# Mutating a minibinder against a Corynebacterium esterase

The target is an esterase from Corynebacterium, or possibly one domain of it.

Target sequence: MFSRPLIRTATAAGLAAISLIAGGCAEGGSAMRPSTTTMPQQPVDSVREVEPWADPGVEQRQITSAGMKREFLLSVPKGAHQRERLPLILAFHGYKEDARQLRQHSQLEKADAVVAFLDGVDNAWAPAPYATSTGEQDLAFVDDVVAQLEGEFSIDTARVFAAGFSNGGGFAAFVGCQRPQEFTGVATVSGAFYQRVSEGCSQIPMKHIDFHGTADPVISYDGGERHETVYDSTHAMLEEAAVRNHCARKEEARLSDSVVEARWDDCDAALAHYRIDGGPHVWPGGTADTSGLVSNGFATRTLLDFFGVGIS

Starting binder sequence: SIISKLHPMLDEDEMKQVLKEAGGMDLKEGDAFIKKLLAKSPAEQKQILSKYPPKAQSLFQQMLARAEEMRR

A model of the two together, with the target as the first chain:
């Protein structure tokens, strides 16, 4: 329904800022790199990865965005350059974490999709109270990564998603608020919904899946205050999402001793929530989840199914 | 302190708040408590933690998991 119309031709044009760069250098060759023998450009930025050790199956990337060097990890499914209409997922880590930790904890690289794990400035995302970047800078980074990957792979523009944990969960919601023409759904995992996350939020419906544990001592299920800044309860955030999506009744189903699923009827874009009773501050079922309350891979499998993305 | 290594996502002021709210402990008490837990088997850890509120259990279980990860 909310396909990405021509609209964002301007956006693409903005991204011509390409940054050549990298483009070039980035290898001018897109994901490839050295194949671009005719590009004399920004050698330093495109020449080498900052971190030589990478997990098998992911590639470190560096771009210049909004005048800053930014980094992300890229995972692609088998045969990605020969496939059409691939889904795209951008993933955002929590405060004081990084892209490698999110990949490890979430295992989102197992998606049958192009997956980019983005690094925040000083390990954080605006508009959280501790962020040192601005919302505009972090959104420009998102825009530039999407543009690069859409130029390199055949991306299904009806399946472009944002997912995040904690601070990054709030940022995923912020992306859904500020980029409704680019993103078709968001996944928020133990999200920190500081008040500015929803300021000026678009009213265009946004597919949204949320996970949160009721024993989370860091970001309370019932809301709270950190860094002298109030953040919304899970309930308040979901009420706003249901209004945005024009949903009717909420329907709840207990899926296990620990998990209650909430879904809303008759939405213009689907809304779902998974409450984990007794759940800690983790990616549920991720590699850091030692609670035993959900099966391995629970949140990742569930959000990928919600987005219509397979596991490869 | 060992707590700051085992839960780096919280700064000292945040950890003070969380320890007090979740377990009624200050930083020194929390540090001593996690050291005590680290000397116990997983079964004993669960038994000791079961006497505390759910948020305290989840907080210290995350620290124990991090400690196990760091031993590798």
């Amino acid at each position: 329904m909310f396909s990405r119309p021509l609209i964002r031709t301007a956006t693409a044009a903005g991204l011509a800022a390409i940054s050549l760069i990298a483009g070039g250098c980035a290898e001018g060759g897109s994901a490839m790199r050295p194949s671009t023998t005719t590009m004399p450009q920004q050698p330093v930025d495109s020449v080498r990865e900052v971190e030589p050790w990478a997990d098998p199956g992911v590639e470190q990337r560096q771009i210049t965005s909004a005048g800053m060097k930014r980094e992300f990890l890229l995972s692609v499914p088998k045969g990605a350059h020969q496939r059409e209409r691939l889904p795209l997922i951008l993933a955002f880590h929590g405060y004081k974490e990084d892209a490698r930790q999110l990949r490890q904890h979430s295992q989102l690289e197992k998606a049958d999709a192009v997956v980019a794990f983005l690094d925040g400035v000083d390990n954080a995302w605006a508009p959280a109270p501790y962020a040192t970047s601005t919302g505009e800078q972090d959104l420009a980074f998102v825009d530039d990564v999407v543009a690069q990957l859409e130029g390199e792979f055949s991306i299904d523009t009806a399946r472009v998603f944002a997912a995040g944990f904690s601070n990054g969960g709030g940022f995923a919601a912020f992306v859904g608020c500020q980029r409704p023409q680019e993103f078709t759904g968001v996944a928020t995992v133990s999200g920190a919904f500081y008040q500015r996350v929803s300021e000026g939020c678009s009213q265009i419906p946004m597919k949204h899946i949320d996970f949160h544990g009721t024993a989370d001592p860091v970001i309370s299920y019932d809301g709270g205050e950190r860094h002298e800044t109030v953040y919304d309860s899970t309930h308040a955030m979901l009420e706003e999402a249901a209004v945005r999506n024009h949903c009717a009744r909420k329907e709840e189903a207990r899926l296990s001793d620990s998990v209650v699923e909430a879904r809303w009827d008759d939405c213009d874009a689907a809304l779902a929530h998974y409450r984990i009773d007794g759940g800690p501050h983790v990616w549920p079922g991720g590699t850091a989840d030692t609670s035993g309350l959900v099966s391995n891979g629970f949140a990742t499998r569930t959000l990928l199914d919600f987005f219509g993305v397979g596991i490869s | 302190s060992i707590i700051s290594k085992l839960h780096p996502m919280l700064d000292e002021d945040e950890m003070k708040q969380v320890l007090k709210e979740a377990g009624g402990m200050d930083l020194k008490e929390g540090d001593a408590f996690i050291k005590k837990l680290l000397a116990k088997s997983p079964a004993e850890q669960k038994q000791i933690l079961s006497k505390y509120p759910p948020k305290a259990q989840s907080l210290f279980q995350q620290m124990l998991a991090r400690a196990e990860e760091m031993r590798r």

Every structure and every effect on binding described here is computed, and none has been measured.

1. The binder mutations p.Pro8Ala + p.Glu69Ser appear highly detrimental to predicted binding. In the parent sequence, loop residue Pro8 only grazes target Lys96, and Glu69 in helix 5 only grazes target Gln104, yet the candidate cannot be placed reliably on the target. Such marginal contacts do not explain the loss, and neither mutation can be blamed alone.

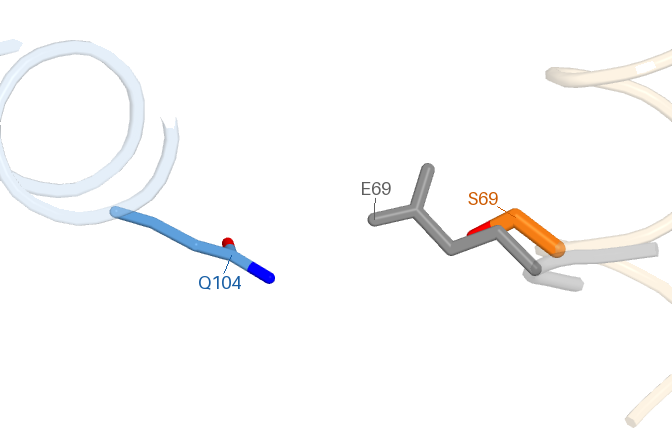
Binder p.Glu69Ser near target Gln104, overlaid on the parent's pose, with the old side chain gray, the new one orange and target residues blue. Here and below, any dashes link polar atoms that lie close in one sampled model; the text counts only contacts that most of the models share.

2. Here's my read on p.Leu10Gln + p.Lys55Trp: probably a large loss in predicted affinity. The binder's Leu10 sits in a loop against target Val218, while its Lys55, in helix 5, lies on target Ala215 and Pro217 and hydrogen-bonds to target Ser220. No dependable binding mode survives. A polar glutamine may suit the valine poorly, and tryptophan may be too bulky for the lysine's place.

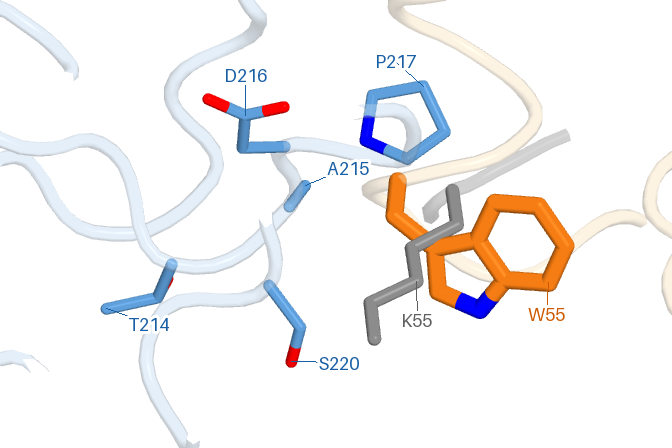
Binder p.Lys55Trp, overlaid on the parent's pose, beside target Ala215, Pro217 and Ser220.

3. Swapped into the parent sequence, p.Leu10Ala + p.Glu69Asp severely impairs modelled binding, so the starting design remains the parent. The candidate has no convincing docked position. I suspect alanine is too short to cover target Val218 as leucine does, although the shortened acid near target Gln104 could contribute.

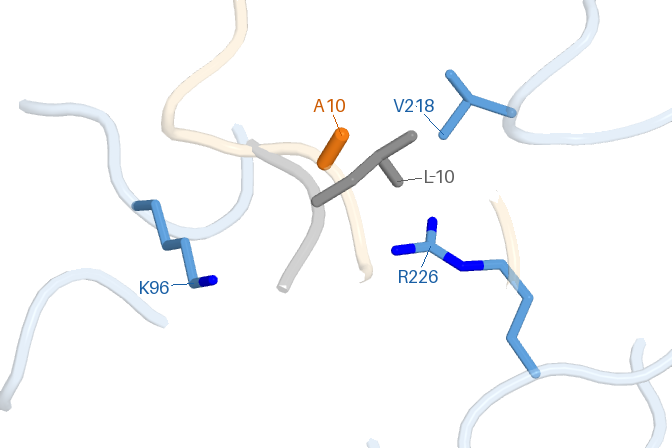
Binder p.Leu10Ala, overlaid on the parent's pose, with target Lys96, Val218 and Arg226.

4. The mutation p.Ser58Thr appears beneficial to predicted binding, and this candidate becomes the parent sequence. At this helix 5 position, threonine keeps serine's hydrogen bond to the backbone of target Ala215 and its contact with target Pro280. Elsewhere, binder Gln17 gains a hydrogen bond to the backbone of target Glu225. The added methyl may seat the binder more snugly while preserving the hydroxyl.

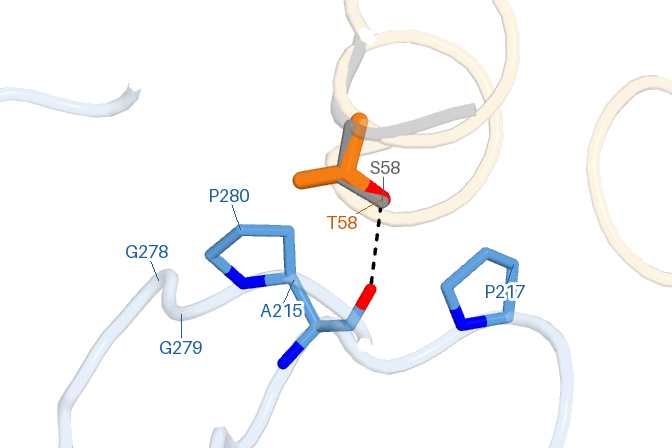
Binder p.Ser58Thr among target Ala215, Pro217 and Pro280.

5. My read on p.Leu10Arg is a probable steep fall in computed affinity. Where leucine rests on target Val218, arginine leaves the binder without a trustworthy placement. This single mutation isolates position 10, and the likely trouble is a long, charged side chain against a small hydrophobic patch, with the like charge of target Lys96 nearby.

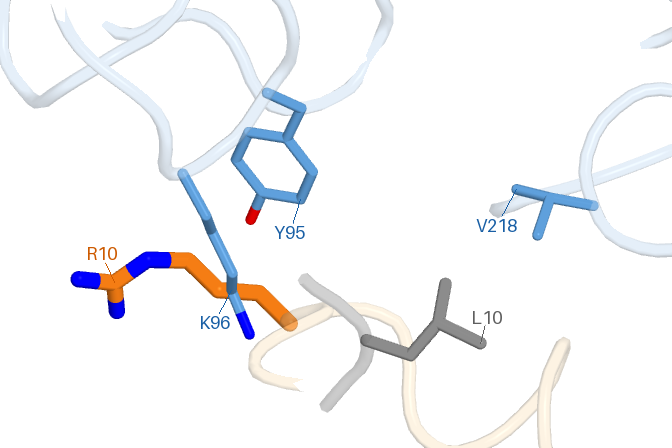
Binder p.Leu10Arg, overlaid on the parent's pose, with target Tyr95, Lys96 and Val218.

6. Introduced into the parent sequence, p.Gln17Lys + p.Val18Met greatly weakens predicted binding. Both positions lie in binder helix 2, where Gln17 hydrogen-bonds to the backbone of target Glu225 and Val18 leans on target Pro217. The candidate's docking is uncertain. Lysine might be repelled by target Arg226, or methionine might crowd the proline, and the pair cannot tell us which.

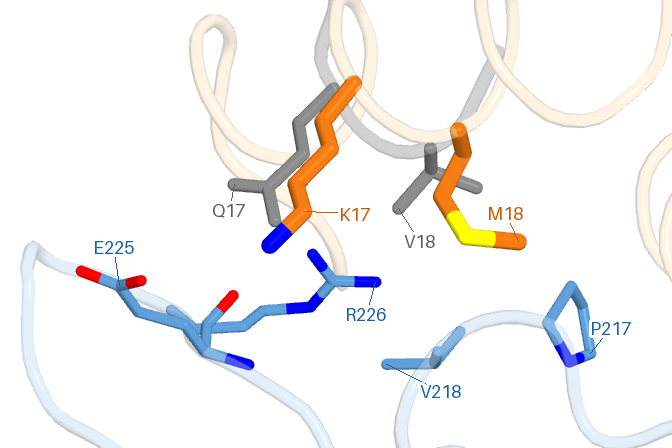
Binder p.Gln17Lys + p.Val18Met, overlaid on the parent's pose, facing target Pro217, Val218, Glu225 and Arg226.

7. The pair p.Leu10Tyr + p.Asp11Glu appears strongly detrimental to modelled binding. In the parent's loop, Leu10 meets target Val218 and Asp11 just brushes target Lys96 and His227. With both side chains enlarged, no reliable complex emerges, perhaps because the loop has little spare room against the target.

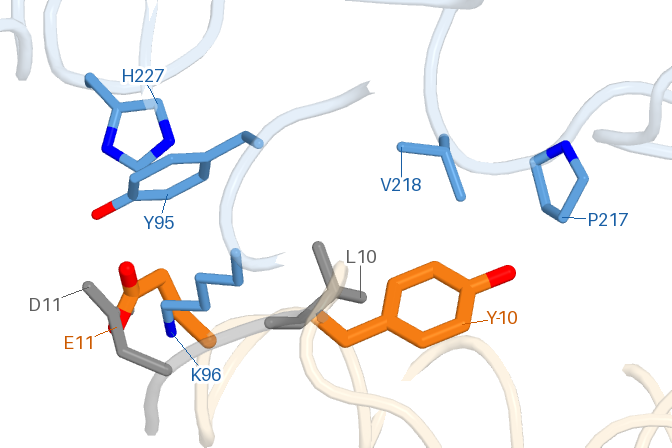
Binder p.Leu10Tyr + p.Asp11Glu near target Lys96, Val218 and His227.

8. Here's my read on p.Phe33Leu + p.Ile34Met: probably a large gain in predicted affinity, and both mutations join the parent sequence. Neither helix 3 position makes a persistent target contact before or after, so the contacts do not explain the gain. Repacking within the binder could present the binding helices better, but that is conjecture, and the credit belongs to the pair.

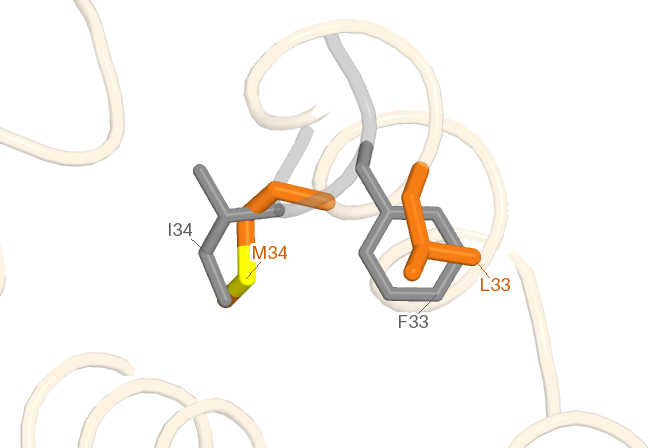
Binder p.Phe33Leu + p.Ile34Met, with no target residue close enough to draw.

9. Swapped into the parent sequence, p.Gln17Glu impairs computed binding. Glutamine hydrogen-bonds to the backbone of target Glu225 and lies against target Arg226, whereas glutamate trades both contacts for a salt bridge to that arginine. A carboxylate cannot donate a hydrogen bond as the amide can, and I infer that the new charge pair does not repay what is lost.

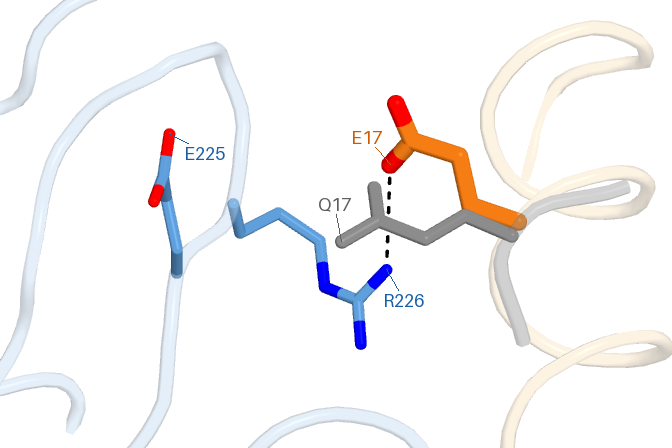
Binder p.Gln17Glu beside target Glu225 and Arg226.

10. The combination p.Leu10Ala + p.Leu59Ser appears very damaging to predicted binding. The parent's Leu10 covers target Val218, and its Leu59, in helix 5, covers the adjacent target Pro217. With both cut back, the candidate finds no credible position, plausibly because too little hydrophobic surface remains to meet this target loop.

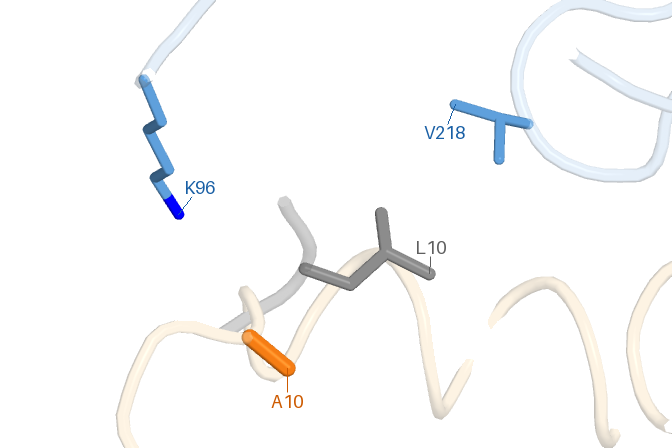
Binder p.Leu10Ala, overlaid on the parent's pose, near target Lys96 and Val218.

11. I read p.Leu10Met + p.Gln17Lys as probably a major loss in modelled affinity. The parent's contacts, from Leu10 to target Val218 and from Gln17 to target Glu225 and Arg226, give way to an unresolved binding mode. Methionine is still hydrophobic, which makes lysine beside the target's arginine a tempting culprit, but leucine's branched shape may matter too.

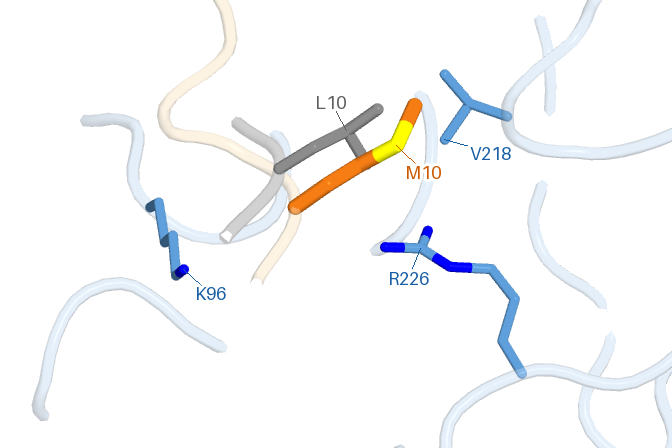
Binder p.Leu10Met with target Lys96, Val218 and Arg226.

12. Placed in the parent sequence, p.Pro8Asp sharply reduces predicted binding. Neither residue holds a lasting contact with the target, and binder Glu14 even gains a salt bridge to target Arg226, so the contacts leave the loss unexplained. Proline restricts the backbone and may help shape the binder loop that carries Leu10.

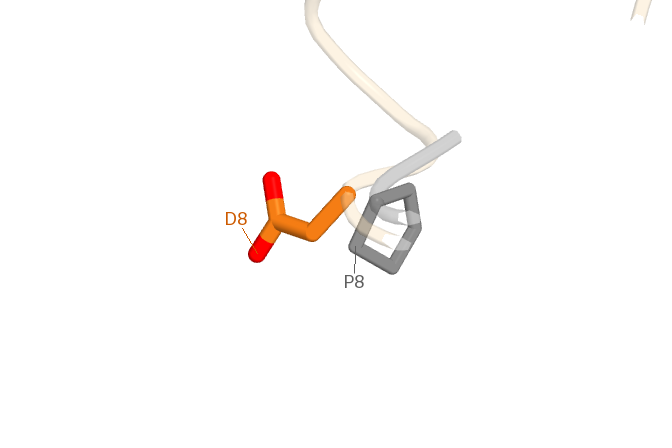
Binder p.Pro8Asp, with no target residue near enough to show.

13. The mutations p.Leu10Phe + p.Asp11Asn appear severely detrimental to computed binding. In the current parent, Leu10 still meets target Val218 and Asp11 forms a salt bridge with target Lys96, but the candidate cannot be docked with confidence. The aromatic ring may fit badly, the neutral amide may hold the lysine less well, or both.

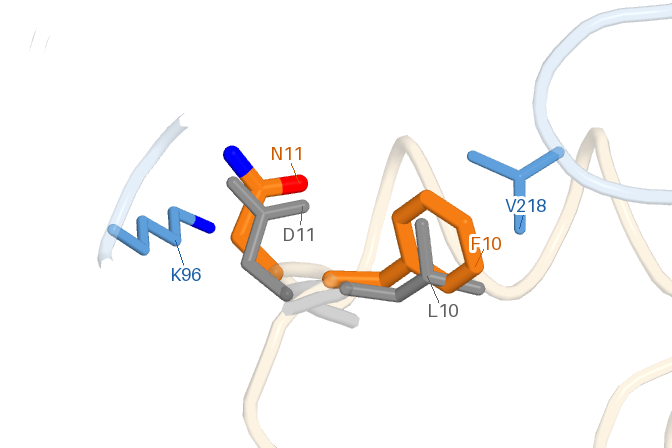
Binder p.Leu10Phe + p.Asp11Asn, overlaid on the parent's pose, beside target Lys96 and Val218.

14. Here's my read on p.Ser4Asn + p.Glu14Asp: probably a gain in predicted affinity, and both mutations are kept. Position 4, in helix 1, has no stable target contact either way. In helix 2, Asp14 retains the hydrogen bond to target His227 but gives up glutamate's packing against that ring and its salt bridge to target Lys96. Binder Asp11 also loses its bridge to that lysine. These losses do not explain an improvement, though the shorter acid might cost less flexibility on binding, and neither mutation is tested alone.

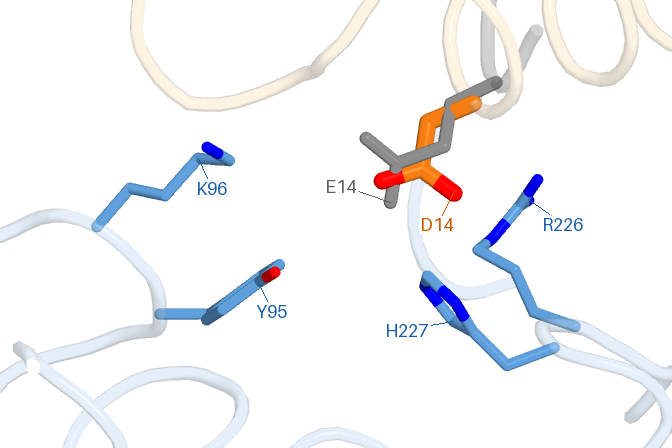
Binder p.Glu14Asp among target Tyr95, Lys96, Arg226 and His227.

The best design is candidate 14, carrying p.Ser4Asn + p.Glu14Asp + p.Phe33Leu + p.Ile34Met + p.Ser58Thr. It is predicted to bind far better than the starting design, with a confidently modelled interface.

Final binder sequence: SIINKLHPMLDEDDMKQVLKEAGGMDLKEGDALMKKLLAKSPAEQKQILSKYPPKAQTLFQQMLARAEEMRR

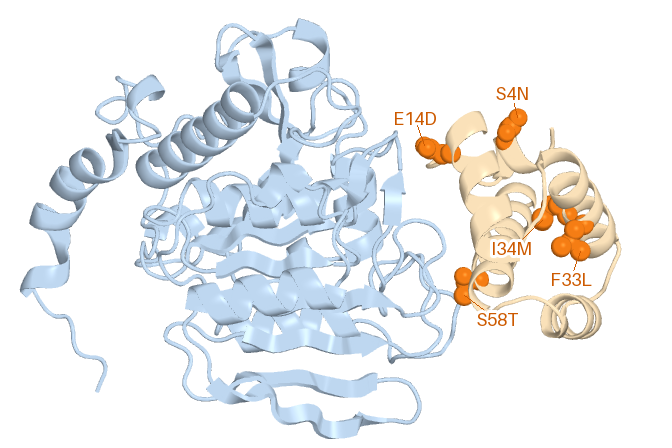
The whole final complex, with the target pale blue, the binder pale orange and side chains that differ from the start as orange spheres.

The predictions favor hydrophobic cover for target Pro217 and Val218, supplied by binder Leu10, Val18 and Leu59. Every candidate that replaces Leu10 fares far worse, although only arginine is tested alone. Around this patch they favor hydrogen-bonding side chains: binder Thr58, Gln17 and Gln62 reach the backbones of target Ala215, Glu225 and His281, respectively, while binder Lys55 and Asp14 reach target Ser220 and His227. Binder Met9 against target Glu97 and a salt bridge from binder Glu21 to target Arg226 complete the interface, though these two binder positions, like Gln62, are never varied.

Away from the contacts, the predictions favor keeping the binder's Pro8 and taking Leu33 with Met34, while Asn4 comes paired with Asp14. They argue against arginine at binder position 10, glutamate at 17 and aspartate at 8, and less certainly against lysine at 17 or a much smaller or bulkier residue at 10. An extra salt bridge is a poor guide here, since candidates that gain one to target Arg226 can still lose predicted affinity.